Nanobody design against a Fusarium 3'-5' exonuclease domain-containing protein

Target sequence: MISSLTVLKDFIDSIPADATLYLDLEGKSLGRNGTLTIVTILVHPIKVTRLIDVQTLGSAAFTTPGTNGKTIKAILEDPQISKCL

Starting nanobody, numbered sequentially along the chain: QVQLVESGGGLVQAGGSLRLSCAASGSTSSIFLAGWYRQAPGKERELVAAIIISTGIAYYADSVKGRFTISRDNAKNTVYLQMNSLKPEDTAVYYCAALSDYTAYLYWGQGTQVTVSS

Backbone model:
């Protein structure tokens, strides 16, 4: 599980440019005030699965850049990177 | 704070279609990803469709690919799920969800029932 920004940056840097990402979101929620706790990313074809601890990292999980300036938010928004659920 | 209200659920025959709507209100400017989960009795909630709000790019679970289409209307702060070729196994409560990049909260609606009869 990724619970530090250093490990998060290393993960972002490890994603190949031609990867397909399989995504899942998990949360502790009932009704309108739920909280996101985990984002699960499987990186294909290298078959690496990482769990991002959003409960610990908060919004920094999405906004922290890797070495090349990419963030998880930017990766999710990038149409050149294939995603599946 | 974001409030999500689903509508459009109901009873439909297998092979039929339904369109679900999810209207968002409140502090919606930080929502960058929205999606639809479903939960059938005795099963865990599963994410079946998601959409990037800024680009309109959509993603699907394999079980619904080719049958369901997620879309958004940013002027109305509304996300839609068009469900075609419905099967009895699509019967579930469908929940809208929205993710804020500011709070890192995943906001949820209260759900809308979809029942597909054979």
């Amino acid at each position: 599980m990724i619970s530090s920004l250093t490990v998060l940056k290393d993960f972002i840097d490890s994603i190949p440019a031609d990867a397909t990402l399989y995504l899942d979101l998990e949360g502790k929620s009932l009704g309108r005030n739920g909280t996101l706790t985990i984002v699960t990313i499987l990186v294909h074809p290298i078959k690496v699965t990482r769990l991002i601890d959003v409960q610990t990292l908060g919004s920094a999980a999405f906004t922290t850049p890797g070495t090349n300036g990419k963030t998880i938010k930017a990766i999710l928004e990038d149409p050149q990177i294939s995603k599946c659920l | 704070q974001v409030q999500l209200v689903e509508s459009g659920g109901g009873l439909v025959q297998a092979g039929g279609s339904l369109r679900l709507s999810c209207a968002a209100s409140g502090s919606t400017s930080s929502i960058f990803l929205a999606g639809w989960y479903r939960q059938a009795p005795g099963k865990e909630r599963e994410l079946v469709a998601a959409i990037i709000i800024s680009t309109g790019i959509a993603y699907y679970a394999d079980s619904v690919k080719g049958r369901f289409t997620i879309s958004r209307d940013n002027a109305k702060n509304t996300v839609y799920l068009q469900m075609n070729s419905l099967k009895p196994e699509d019967t579930a409560v469908y929940y809208c969800a929205a993710l804020s990049d500011y709070t890192a909260y995943l906001y949820w609606g209260q759900g809308t029932q979809v029942t597909v009869s054979s």

All structures and binding effects described here were computed rather than measured.

1. The F32H/I52L/L106R mutant was built from the starting design, the first baseline, and was predicted to be a far weaker binder. In the baseline, F32 (CDR1) lay against target F62, K73 and L76, I52 (CDR2) against target L76 and E77, and L106 (CDR3) against target L25 and L36. The mutant could not be placed reliably. Polar side chains may have suited these largely hydrophobic patches poorly.

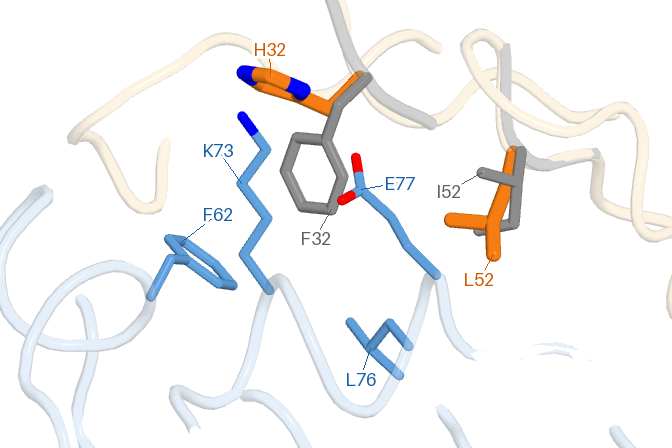
F32H and I52L, laid onto the earlier design's pose near target F62, K73, L76 and E77, with old side chains gray, new ones orange and target residues blue. These views use one predicted model apiece and draw its polar contacts as dashes; the text follows the consensus of the predictions, so the two can differ.

2. The F32L/D101E mutant was modelled as binding more tightly and became the baseline. The smaller L32 packed against target K73 and E77, while E101 in CDR3 kept the salt bridge to target K73. Binder S54 gained a hydrogen bond to target E77. The pair may have fitted the helix carrying these residues better, though neither edit was tested alone.

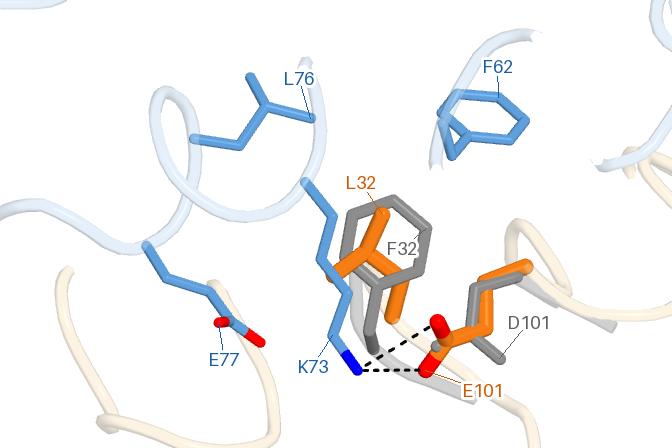
F32L and D101E near target F62, K73, L76 and E77.

3. Once L32F/I52L was made, the predicted interaction was undermined, and the baseline stayed. L32 and I52 had both rested on the target's K73–E77 helix, but the mutant had no dependable pose. Both replacements were hydrophobic, so shape was a likelier problem than polarity.

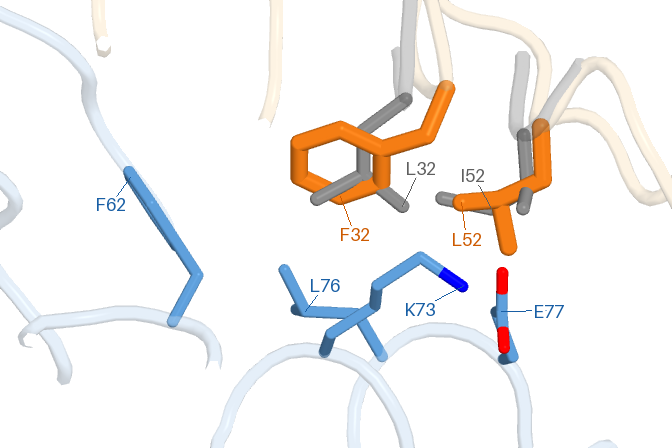
L32F and I52L near target F62, K73, L76 and E77.

4. Introducing L99W/Y105G into CDR3 decreased the predicted affinity, and the edits were dropped. L99 had packed against target L36 and F62, while Y105 only grazed target G34 and L36. The mutant's position was uncertain. Tryptophan may have been too large, or glycine may have loosened the loop.

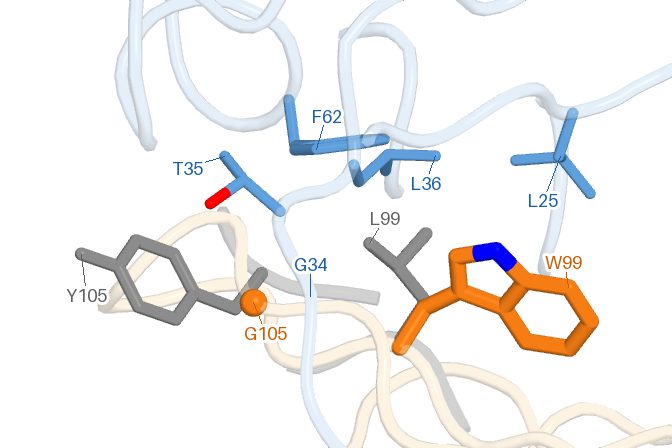
L99W and Y105G near target L25, G34, L36 and F62.

5. The Y59V/Y102T/Y105T mutant was predicted to be the stronger binder and became the baseline. In CDR2, V59 lost the tyrosine's hydrogen bond to target K83 but packed along target K83, C84 and L85. The CDR3 threonines, like the tyrosines before them, only brushed the target. Binder T55 gained contact with target E77, and binder A50 lost target L85. Shedding bulky, little-used rings may have helped, but the contacts gave no clear explanation.

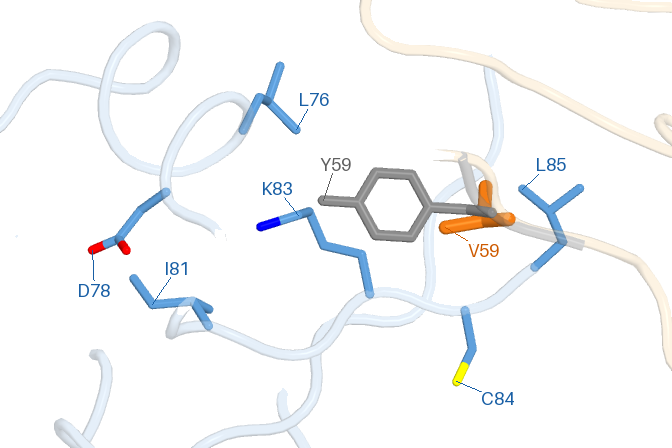
Y59V near target K83, C84 and L85.

6. The I57D/E101S/L106R mutant was modelled as binding less tightly and was set aside. In CDR2, D57 lost the isoleucine's contact with target P79. S101 touched target F62 but gave up the salt bridge to target K73. R106 traded packing on target L25 for contact with target L36 and hydrogen bonds to the target backbone at L25 and E26, which perhaps did not make up for the lost charge pair.

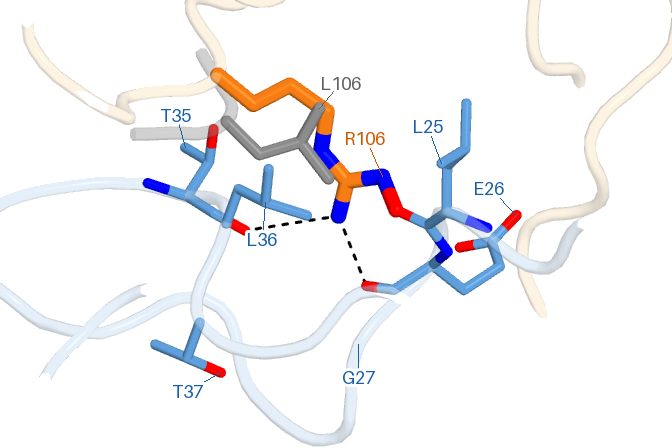
L106R near target L25, E26 and L36.

7. With T55S/L106H/Y107V, the predicted interaction was weakened, and the baseline held. In CDR2, S55 lacked threonine's methyl group and scarcely reached target E77. H106 kept target L25 and added target L36, while CDR3 position 107 remained peripheral. Reduced packing at 55 or a polar ring against the target's leucines could have been responsible.

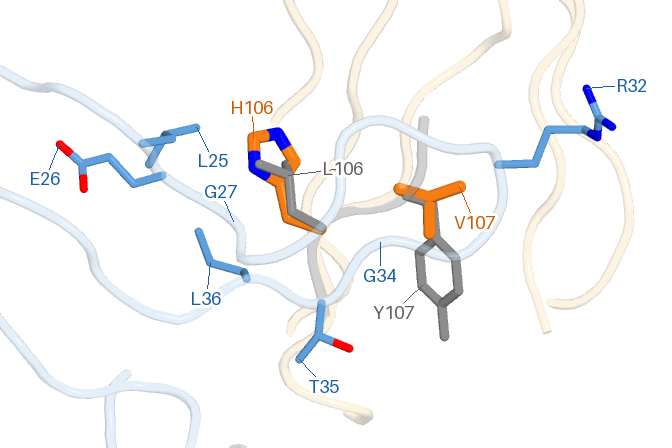
L106H and Y107V near target L25, R32, G34 and L36.

8. Introducing L33I/I57T increased the predicted affinity, and both edits were carried forward. In CDR1, I33 packed against target L25 as leucine had, while T57 let go of target P79. Binder L106 gained target E26, and binder I52 lost target L76. The contacts did not clearly explain the gain, but packing on target P79 appeared dispensable.

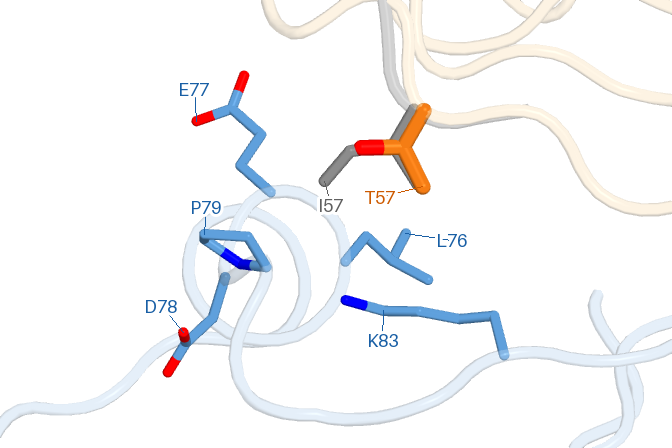
I57T near target E77, D78 and P79.

9. The T102Q/A104E mutant, altered in CDR3, was predicted to be a far weaker binder and was discarded. Q102 lost a faint contact with target S59. Where A104 had rested on target G58, E104 spread over target V54, G58 and S59 and hydrogen-bonded to the S59 backbone. Binder L106 lost target E26. Despite its extra contacts, the long, charged side chain may have displaced the loop.

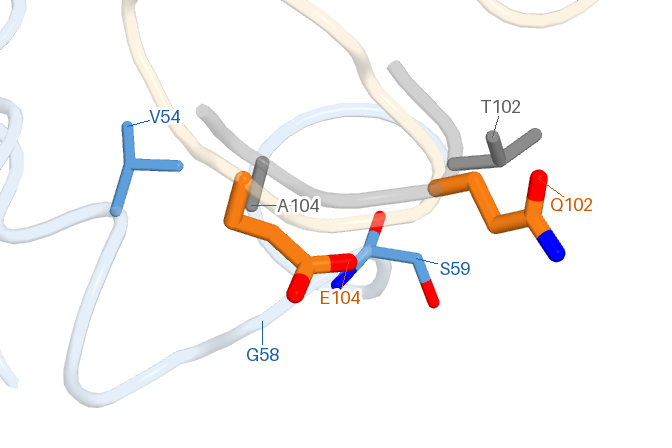
A104E and T102Q near target V54, G58 and S59.

10. The V59I/T102N mutant was modelled as binding about as tightly as the baseline, which was retained. I59 covered target K83, C84 and L85 just as valine had, and N102 still only skimmed target S59. Binder A50 regained target L85, while binder I33 lost target L25. Both edited positions seemed to tolerate conservative changes.

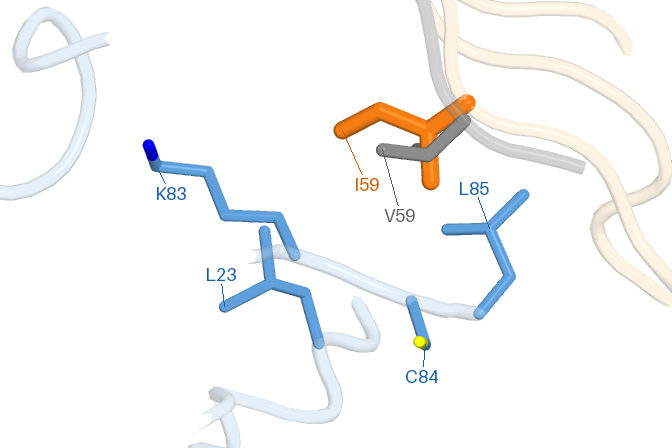
V59I near target K83, C84 and L85.

11. Once I33V/T55M/L99D was made, the predicted interaction was severely undermined, and the baseline stayed. I33 had packed against target L25, T55 against target E77, and L99 against target L25 and F62. No reliable complex emerged. Putting a carboxylate against those hydrophobic residues was a plausible cause, though it was not isolated.

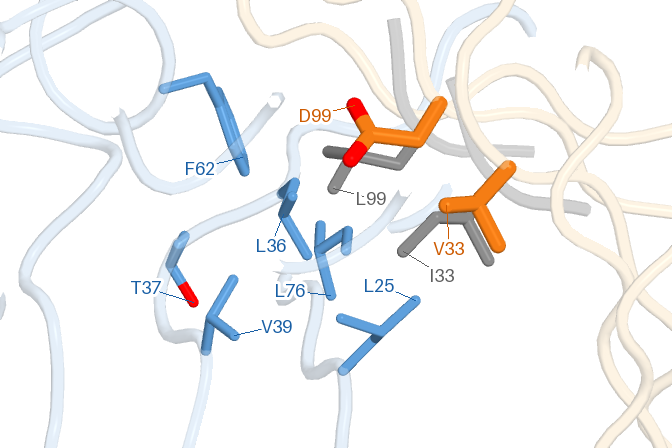
L99D and I33V near target L25, L36 and F62.

12. Introducing I52Y/T55D/L106M sharply decreased the predicted affinity, and the edits were dropped. I52 and T55 had both leaned on target E77, and L106 on target L25 and E26. The mutant had no trustworthy pose. Aspartate may have been repelled by target E77, and tyrosine may have crowded the same spot.

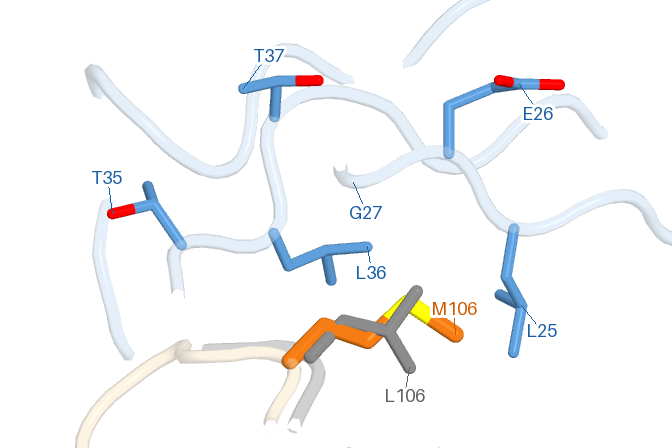
L106M near target L25, E26 and L36.

13. The E101L/A104Y mutant was predicted to be a much weaker binder and was not kept. L101 still packed against target F62 and K73 but could form no salt bridge. Y104 reached beyond target G58 to S59 and F62. Binder I33, T55 and V59 lost target L25, E77 and C84, respectively, suggesting that the edits had shifted the wider interface.

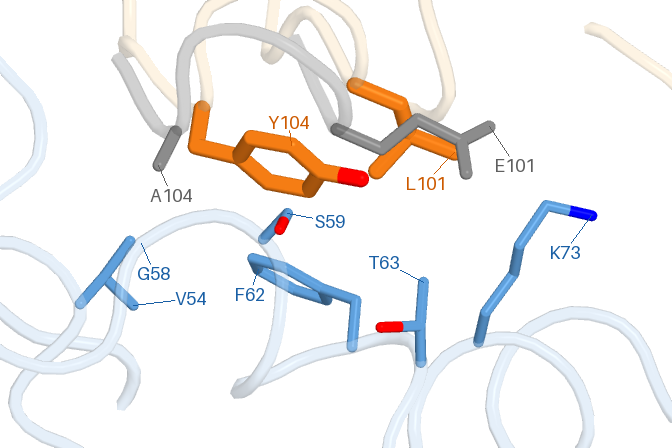
A104Y and E101L near target G58, S59, F62 and K73.

14. The T55N/S100R mutant was modelled as binding less tightly, leaving the baseline in place. N55 exchanged packing on target E77 for a hydrogen bond to its backbone. In CDR3, S100 had grazed target F62, whereas R100 found no lasting partner. Binder L99 and L106 gained target L36, but binder L32, I33 and L106 lost target F62, L25 and E26, respectively. This rearrangement may have outweighed the new bond.

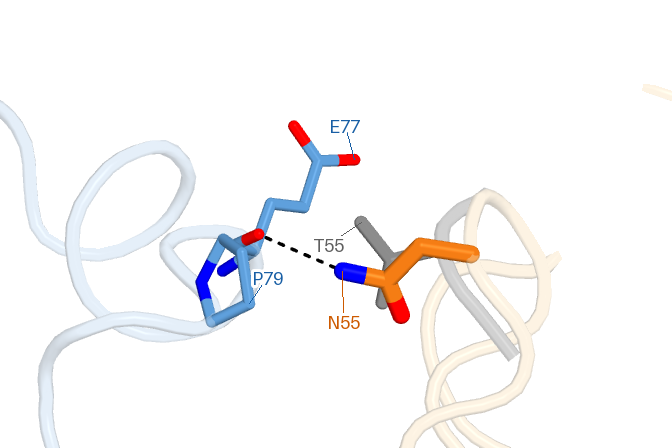
T55N near target E77 and P79.

15. With L32F/T55S/V59Y, the predicted interaction was weakened, and the edits were set aside. F32 added target L76 to the leucine's contacts, while S55 lost target E77. Y59 kept target K83 and L85, lost target C84 and hydrogen-bonded to the backbone of target L76. L32F and T55S had each appeared in an earlier weaker mutant, which made them suspects without settling the cause.

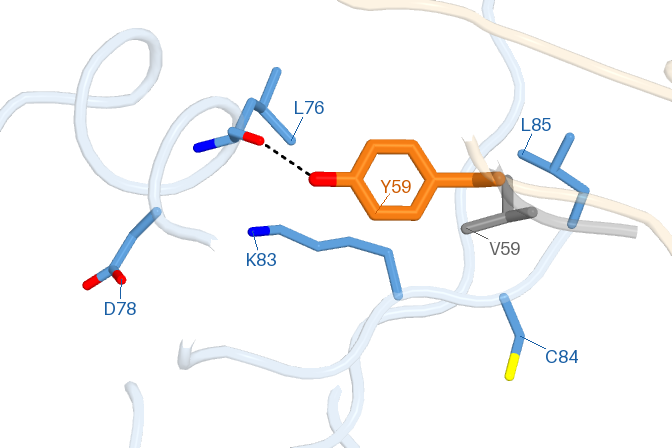
V59Y near target L76, K83, C84 and L85.

16. Introducing A50V/V59Y increased the predicted affinity and gave a new baseline. In CDR2, V50 packed against target L85, which alanine had hardly reached. Y59 also packed there, and this time hydrogen-bonded to target K83. Binder framework residue Y37 gained hydrogen bonds to target D24 and the E26 backbone, while binder T55 lost target E77. Fuller packing around target L85 may have seated the binder better. Given mutants 5 and 15, the value of Y59 seemed to depend on the accompanying edits.

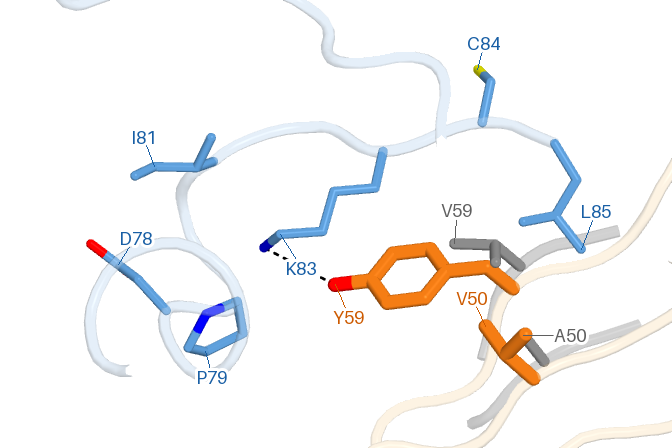
V59Y and A50V near target K83, C84 and L85.

17. The A104W/L106Y mutant was predicted to be a far weaker binder and was discarded. W104 left target G58 for S59 and F62. Y106 left target L25 and E26 for T35 and L36, and its backbone hydrogen-bonded to that of target G34. New contacts formed around CDR2, but binder Y37 lost its newly gained hydrogen bonds. As in mutants 9 and 13, a larger residue at 104 may have pushed CDR3 out of place.

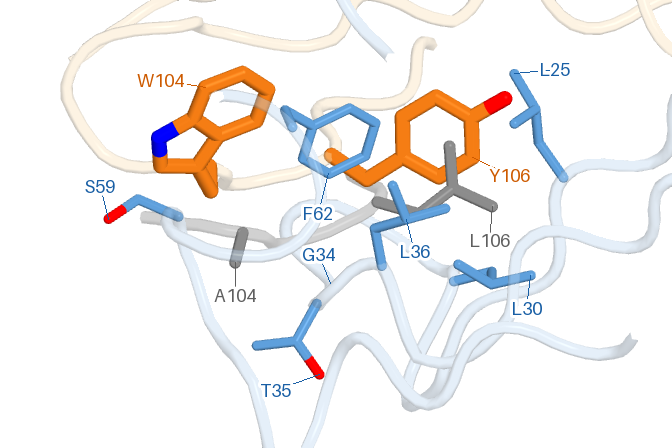
L106Y and A104W near target L25, G34, L36, S59 and F62.

18. The I33L/S100G mutant was modelled as binding less tightly, and the baseline held. L33 still packed against target L25, and G100 lost only a marginal contact with target F62. The contacts explained little, although glycine may have made CDR3 too flexible.

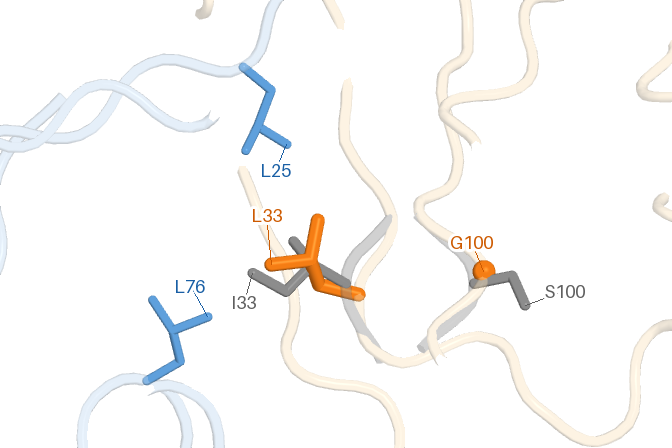
I33L and S100G near target L25 and L76.

19. Once I52L/T102N was made, the predicted interaction was greatly undermined, and the edits were dropped. L52 kept target E77 and added target L76, while N102 remained at the fringe of target S59, so the contacts did not account for the loss. T102N had been tolerated in mutant 10, whereas I52L also featured in mutants 1 and 3, hinting that isoleucine's branching mattered at 52.

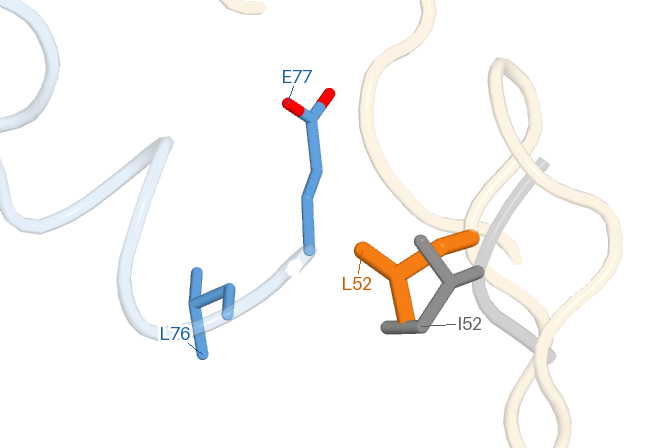
I52L near target L76 and E77.

The best design overall was mutant 16, which had a confidently modelled interface and was predicted to bind far better than the start. It carried F32L/L33I/A50V/I57T/D101E/Y102T/Y105T, with position 59 back at tyrosine.

Final sequence: QVQLVESGGGLVQAGGSLRLSCAASGSTSSILIAGWYRQAPGKERELVAVIIISTGTAYYADSVKGRFTISRDNAKNTVYLQMNSLKPEDTAVYYCAALSETTATLYWGQGTQVTVSS

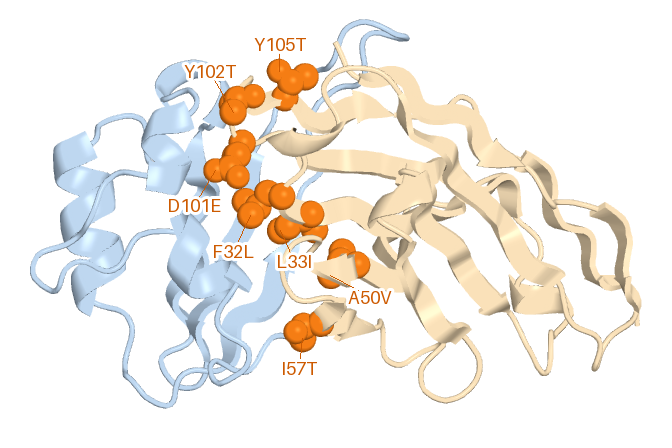
The final complex, with the target pale blue, the binder pale orange and side chains that differ from the start shown as orange spheres.

Against the target's helices, the predictions favored medium-sized aliphatic side chains: binder L32 against target F62, K73 and E77, I52 against target E77, and L99 against target F62. These were supported by an acidic residue at binder 101, paired with target K73, and a hydrogen bond from binder S54 to target E77. Binder L47, V50 and Y59 gave target L85 a hydrophobic surround, with Y59 also hydrogen-bonding to target K83. Around target D24–E26, the favored arrangement combined packing from binder I33, L106 and W108 with hydrogen bonds from Y37 and a salt bridge from R45 to target E26. Binder 104 did best as alanine, facing target G58.

The predictions disfavored mutants that enlarged 104, removed the charge at 101, replaced I52, L99 or L106, or put glycine into CDR3. Every mutant combined edits, so these were trends rather than isolated effects. Extra contacts alone were a poor guide, since several mutants gained them and were still predicted to bind more weakly.